Side-chain substitutions in a minibinder against a GIY-YIG nuclease family protein

The target is a bacterial GIY-YIG nuclease family protein.

Target sequence: MKITWKRCFTYKDACDYTGVIYLHEWDEKPFYWGKAHNSFFGGHQRKHNTNKMSGRYNSGYSHWIEGCLRHGASLYIGELDTEALNSINEVENYLMSTYASEMNKKKSIFKELNLLHEGEIPKSIIRYIN

Starting minibinder: MRKLTFEQQEVLDIEDFMEFFSRFARRMKRRGLPPQLRGSIEDLLDTFEEKHASFRRKLRRTRDPERRRDLRALVRQVEKAIRQIRRL

Backbone model:
């Protein structure tokens, strides 16, 4: 399984991606883990039937992310290979349980994965991967 | 399945965000708020105040009773969010 990281500097840099894991970082520590499987990025918990919301700026979540970025937070997206994408829920659970964050609850049960990290690896996790 | 109007969808999106944000704010109160977070909260409040004004203007221009009901619900949801953010 492989994840390729990209650092994003705006919400718009990330909002059109699907099939990604995302990480919001603060002070080089994990702050919030999430995923964008079938919908645009932005932490939306509603089921969306279209891609019309991709790039759309209409929720408090996008404004919160933009505000945090202006005030020194970092945002990363991780694109998944086919194997990892087919197991995106397990990948998310593995990451949030392995690299504890301020906002996610620690999972009591998760599957250990062999996940290869590439690209702009988040500063908050890079020292644990080598 | 019935499609949601923009106003109906925005109410649900704001509810979902405020549920997340309230949990976050409670955790940060127990641990102390970083100075950077105060700026982010102020920006968020300004954004919701702008949404409030914009939706109230739209309500004044809208004649269709069903759309007016949806807009009133949206305005109330934004007012609730503003009150919750200010309590932090």
């Amino acid at each position: 399984m492989k994840i390729t990281w990209k650092r994003c500097f705006t919400y718009k840099d990330a909002c059109d991606y699907t099939g990604v894991i995302y990480l919001h970082e603060w002070d080089e520590k994990p702050f919030y883990w999430g995923k964008a499987h079938n919908s645009f990025f932005g932490g939306h918990q509603r089921k969306h039937n279209t891609n019309k919301m991709s790039g759309r700026y209409n929720s408090g979540y996008s404004h919160w992310i933009e505000g945090c970025l202006r005030h020194g937070a970092s945002l990363y997206i991780g694109e998944l290979d086919t194997e990892a994408l087919n197991s995106i829920n397990e990948v998310e659970n593995y990451l949030m349980s392995t690299y504890a964050s301020e906002m996610n609850k620690k999972k009591s049960i998760f599957k250990e994965l062999n996940l290869l990290h590439e690209g702009e690896i988040p500063k908050s996790i890079i020292r644990y991967i080598n | 399945m019935r499609k949601l109007t923009f106003e109906q969808q925005e109410v649900l999106d704001i509810e979902d965000f405020m549920e997340f944000f309230s949990r976050f704010a409670r955790r940060m109160k127990r641990r102390g708020l970083p100075p950077q977070l105060r700026g982010s909260i102020e920006d968020l409040l300004d954004t919701f105040e702008e949404k409030h004004a914009s939706f109230r203007r739209k309500l004044r221009r809208t004649r269709d009773p069903e759309r007016r009901r949806d807009l009133r619900a949206l305005v109330r949801q934004v007012e609730k969010a503003i009150r919750q953010i200010r309590r932090l």

Every structure and binding effect described here is computed, not measured.

The starting design is our first template, the best design so far, on which variants are built and judged. Q9F, F17Y and F21A all fall in helix 1. Gln9 grazes the target's Met53 and Arg56, Phe17 lies against its Gly60, Tyr61 and Trp64, and Phe21 also meets Trp64. The variant is predicted to bind far worse and cannot be placed reliably. Burying a hydroxyl while removing a neighboring ring may spoil the packing around Trp64.

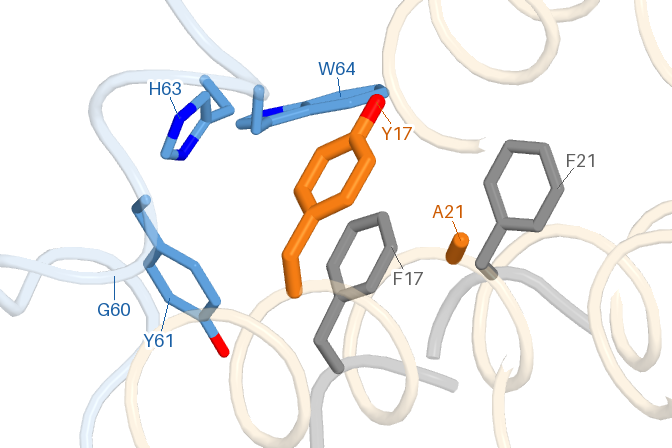
F17Y and F21A beside target Gly60, Tyr61 and Trp64, with old side chains gray, new ones orange and target residues blue. Here and below, any dashes link polar atoms that lie close in one sampled model; the text goes by what most predictions agree on, which may be fewer bonds.

Next, F17Y is paired with L44I, at a helix 2 leucine that also touches target Trp64. This is a much poorer predicted binder, with no dependable docking. Phe21 is intact here, so suspicion falls on the shared tyrosine.

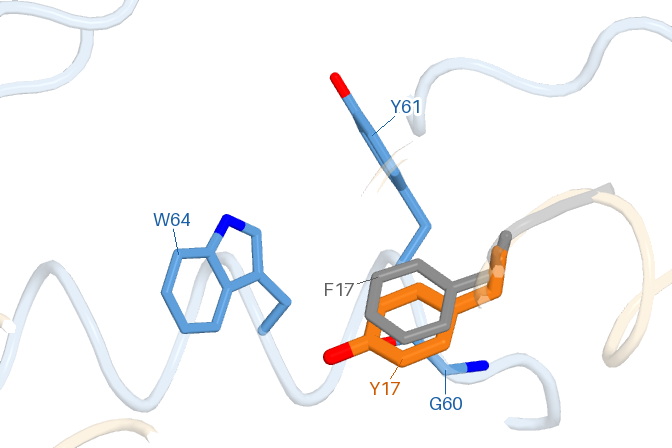
F17Y, overlaid on the template's pose, near target Gly60, Tyr61 and Trp64.

F17H comes with F24L, which replaces a helix 1 ring resting on target Phe31, Trp64 and Met103. The pair is computed to be unfavorable, and its placement is uncertain. A polar imidazole and a smaller leucine probably cover this hydrophobic surface less well.

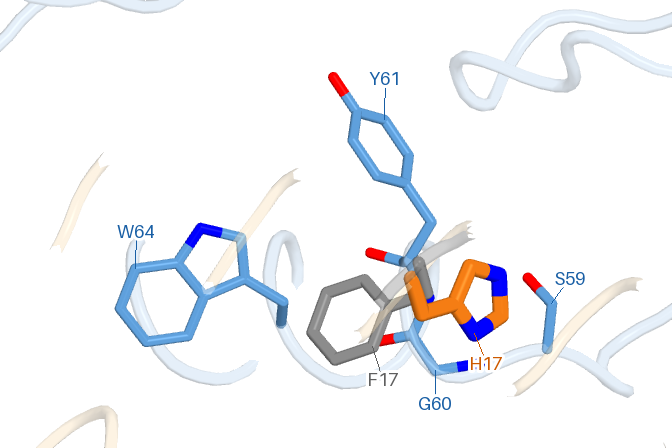
F17H, overlaid on the template's pose, near target Ser59, Gly60, Tyr61 and Trp64.

F6W and M28A alter two helix 1 residues with no consistent target contact. The variant is predicted to bind better and becomes the template. Trp6 stays off the interface, Ala28 just brushes target Met103, and binder Phe24 loses target Phe31. These contacts do not explain the gain.

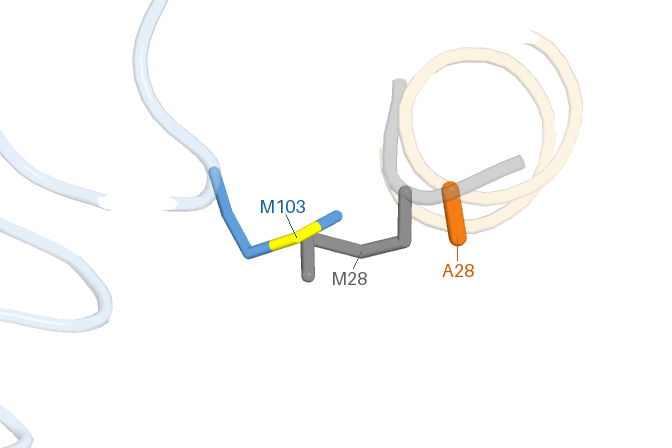
M28A beside target Met103, with the old binder overlaid on the new pose.

A28G strips that alanine's methyl, while L37E changes a helix 2 leucine now seated on target Trp26 and Phe31. Predicted binding is far worse, and no convincing complex emerges. A carboxylate is likely costly against these rings, and glycine may loosen the helix.

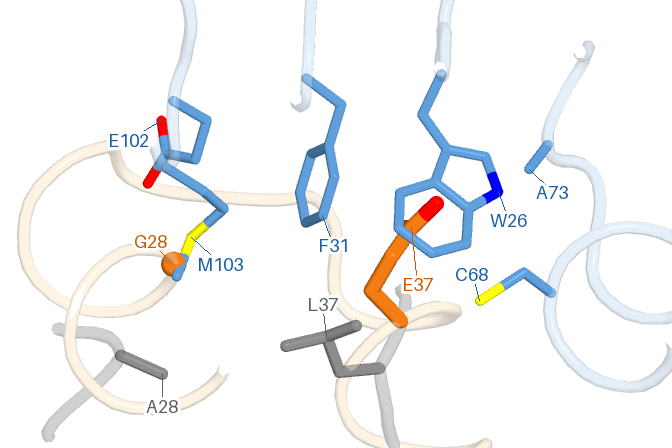
L37E and A28G, overlaid on the template's pose, near target Trp26, Phe31 and Met103.

F17Y returns at the target's Gly60, Tyr61 and Trp64 patch, now with F48L in helix 2, where Phe48 skims Gly60. The combination is computed to be strongly unfavorable, without a settled binding mode. The recurring result suggests that the patch tolerates a hydroxyl poorly, although the tyrosine has always had a companion substitution.

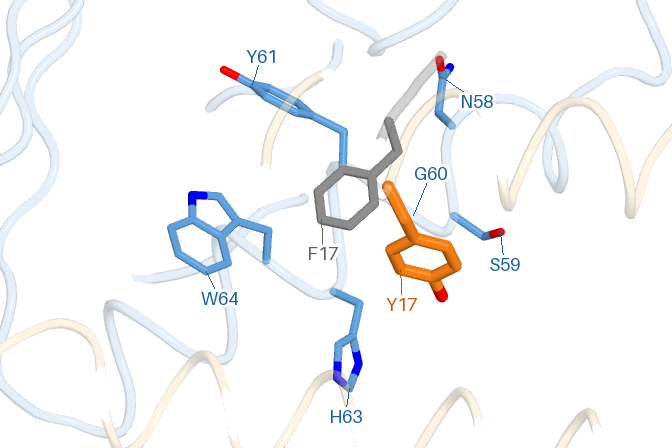
F17Y among target Gly60, Tyr61, His63 and Trp64.

Q36G and D43H are both in helix 2. Gln36 leans on target Trp26, while Asp43 forms a salt bridge with target Arg70 and a hydrogen bond with His71. The result is a poorer predicted binder. The pose shifts, Gly36 scarcely reaches Trp26 and His71, and His43 rests on target Gly67. Losing the aspartate's polar partners is a plausible cost.

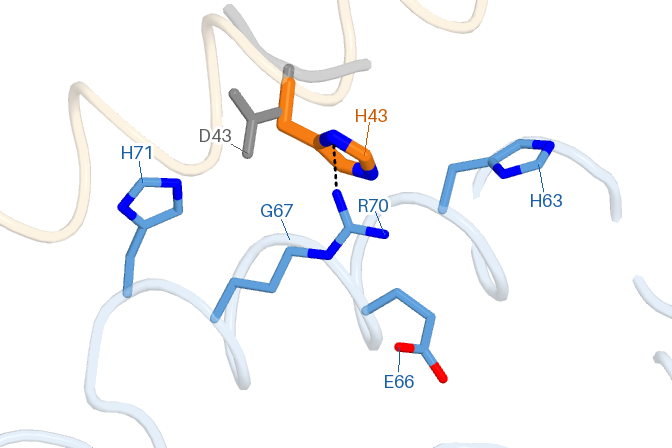
D43H near target Gly67, Arg70 and His71.

Q36R revisits that glutamine alongside S40P and K51D. In the same helix, Ser40 contacts target Cys68 and Lys51 grazes target His63. This variant is a better predicted binder, and all three substitutions enter the template. Arg36 lies along the target's Trp26 and Phe31 and forms salt bridges with its Asp27 and Glu102. Pro40 nestles among target Trp26, Trp64, Gly67, Cys68 and His71, while Asp51 remains marginal. Charge pairing and a compact nonpolar ring could both help, but their contributions cannot be separated.

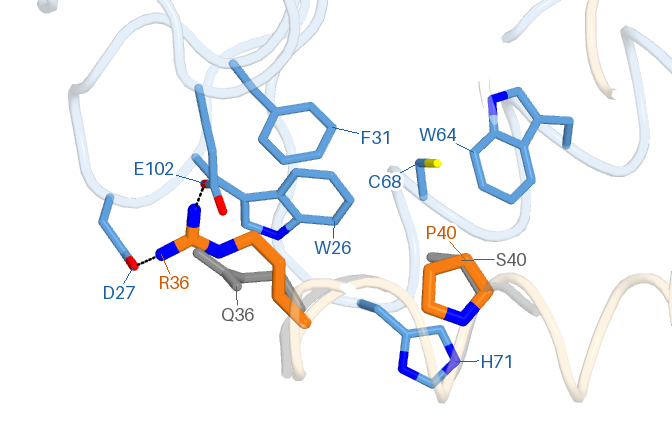
S40P and Q36R with target Trp26, Asp27, Phe31, Trp64, Cys68 and Glu102.

Back in helix 1 come F20I and R27Q. Phe20 touches target Tyr32 and Tyr61, and Arg27 lies on target Met103, hydrogen bonding to its backbone and that of Asn104. The variant is predicted to bind worse. Ile20 keeps only Tyr61, and Gln27 only the Met103 backbone bond, so both replacements seem to lack reach.

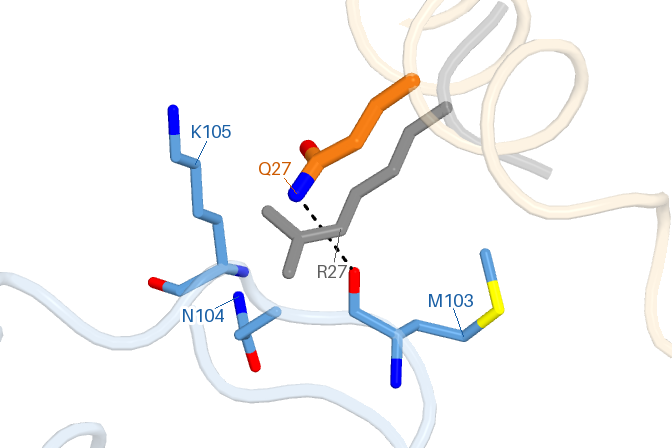
R27Q beside target Met103, Asn104 and Lys105.

Another variant combines F24E, L37I and F48L. Phe24 now spans target Phe31, Tyr32, Trp64 and Met103, Leu37 meets target Trp26, Phe31 and Trp64, and Phe48 still skims Gly60. Together they are computed to be highly unfavorable. Glu24 retains only Tyr32, Ile37 loses Trp26, and Leu48 finds target Tyr57. Replacing a central ring with a charge is probably the largest penalty.

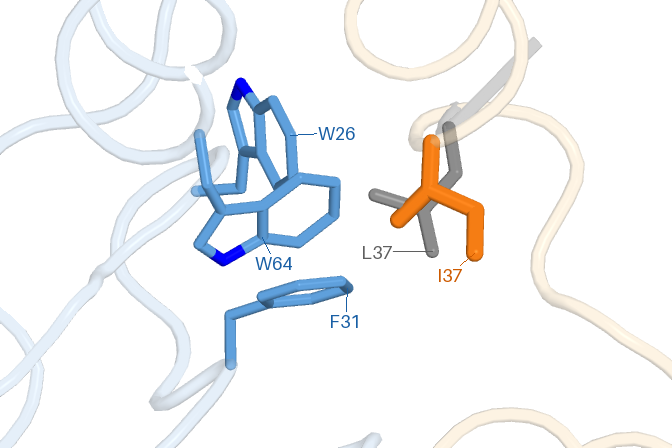
L37I against target Trp26, Phe31 and Trp64.

E10L replaces a helix 1 glutamate hydrogen bonded to target Ser59, and P40Y replaces the proline lodged by target Trp26 and Trp64. Predicted binding falls sharply. Leu10 meets target Ser54 and Tyr57, while Tyr40 gains His63 but loses Trp26 and Cys68. The binder shifts and its Phe21 leaves Trp64, suggesting that tyrosine is too bulky for the proline's niche.

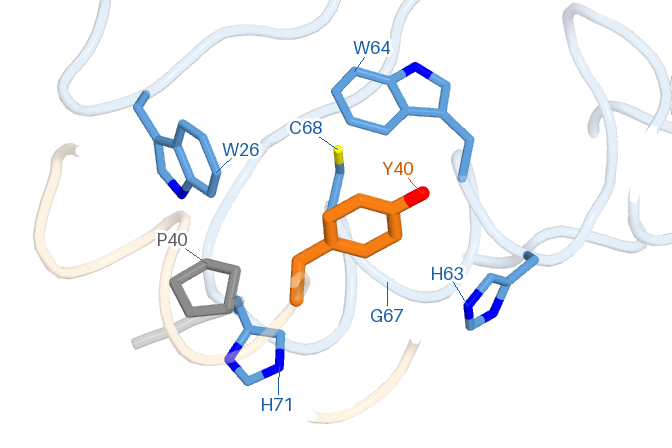
P40Y among target Trp26, His63, Trp64, Gly67, Cys68 and His71.

Q9T and D13Y sit early in helix 1, where Gln9 now brushes target Arg46 and Asp13 contacts target Asn58, partly through a backbone hydrogen bond. Predicted binding is essentially unchanged, and the template stays. Thr9 grazes target Met53, and Tyr13 lies against target Gln45, Met53 and Asn58, hydrogen bonding to Gln45. Binder Arg27 loses its bond to the Met103 backbone, so gains and losses may cancel.

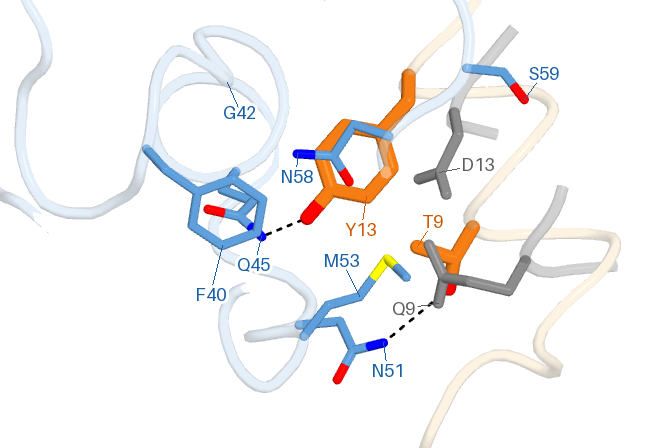
D13Y and Q9T near target Gln45, Met53 and Asn58.

D16Q, F21L and R36G follow. Asp16 lightly touches target His44, Arg46 and Tyr61, Phe21 sits on target Trp64, and Arg36 bridges to target Asp27 and Glu102. The variant is a far poorer predicted binder. Gln16 has no lasting partner, Leu21 hardly reaches Trp64, and Gly36 only grazes target Trp26. The lost salt bridges and thinner aromatic packing probably both count.

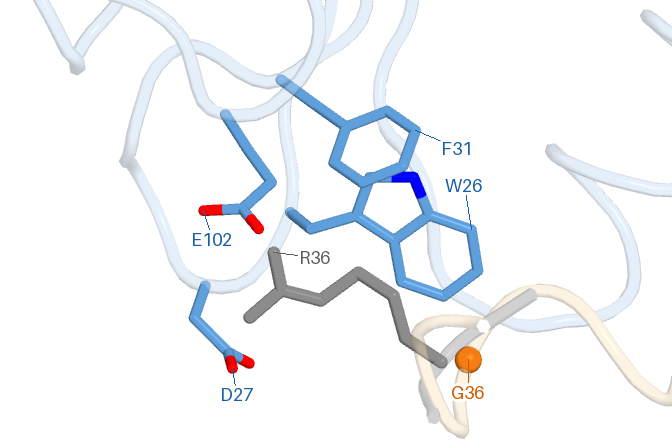
R36G with target Trp26, Asp27, Phe31 and Glu102.

F17M and L37R change one residue in each helix, both in contact with target Trp64. This pair is predicted to bind much worse. In a shifted pose, Met17 touches target Gly60 and His63, and neither new residue holds Trp64. Arg37 forms salt bridges with target Asp27 and Glu102, but Arg36 already serves those in the template, so they seem a poor trade for hydrophobic packing.

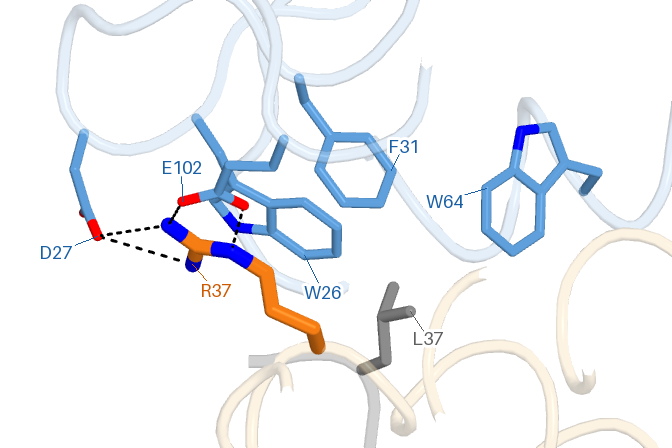
L37R with target Trp26, Asp27, Phe31, Trp64 and Glu102.

P34A and T47A place alanines in helix 2, where Pro34 contacts target Glu102 and Thr47 contacts target His63. The pair is computed to be favorable and is carried forward. Ala34 has no persistent contact, and Ala47 keeps His63. Binder Arg31 gains a bond to the Glu102 backbone and contact with target Met103, and binder Leu33 reaches Glu102, although Arg27 loses its Met103 backbone bond. Removing the proline may let its neighbors settle closer, though either alanine could be responsible.

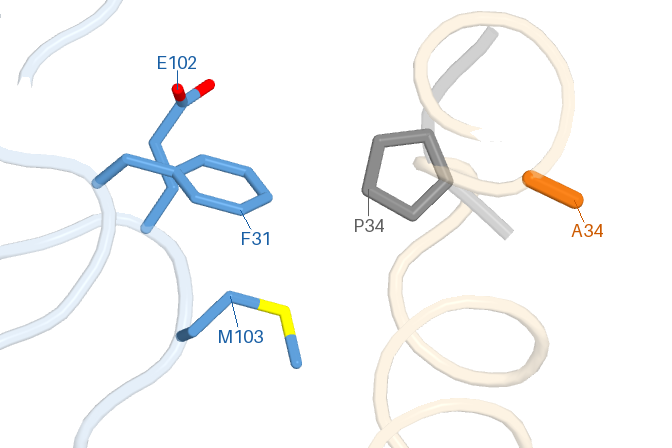
P34A near target Phe31, Glu102 and Met103.

E10Q, L37H and F48D replace the glutamate bonded to target Ser59, the leucine on target Trp26, Phe31 and Trp64, and a ring now against target Gly60 and His63. The variant is a much poorer predicted binder. The pose moves, with Gln10 meeting target Tyr57 and the Asn58 backbone, His37 losing Trp64, and Asp48 only brushing His63. Polar groups at two nonpolar contacts are the likely cause.

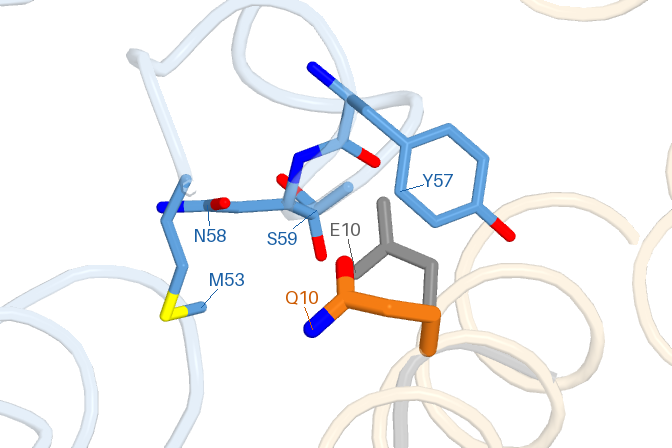
E10Q near target Tyr57, Asn58 and Ser59, with the old binder overlaid on the new pose.

The best design overall carries F6W, M28A, P34A, Q36R, S40P, T47A and K51D. It is predicted to bind far better than the start, with a confidently modelled interface.

Final sequence: MRKLTWEQQEVLDIEDFMEFFSRFARRAKRRGLAPRLRGPIEDLLDAFEEDHASFRRKLRRTRDPERRRDLRALVRQVEKAIRQIRRL

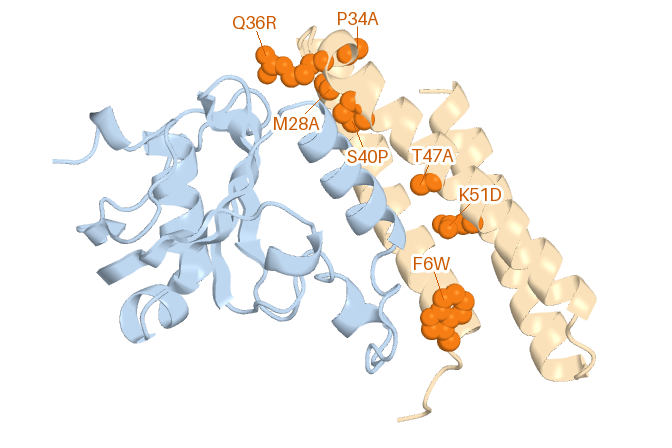
The final complex, with the target pale blue, the binder pale orange and side chains that differ from the start as orange spheres.

The predictions favor a binder that covers the target's Trp64 and nearby aromatics with nonpolar side chains: phenylalanines at binder positions 17, 20, 21 and 24, leucine at 37 and a compact proline at 40. Around that core, they favor Arg36 facing target Asp27 and Glu102, Asp43 facing target Arg70 and His71, and long arginines at 27 and 31 reaching target Met103 and the adjoining backbone. Alanine suits 28, 34 and 47. Because every substitution comes with others, these individual preferences remain inferences.

The predictions argue against polar or charged groups at 17, 24 and 37, a large ring at 40 and glycine at 36. Even conservative swaps in the core appear only in poorer predicted binders, and new contacts at the rim, such as those to target Tyr57, do not make up for disturbed packing at the center.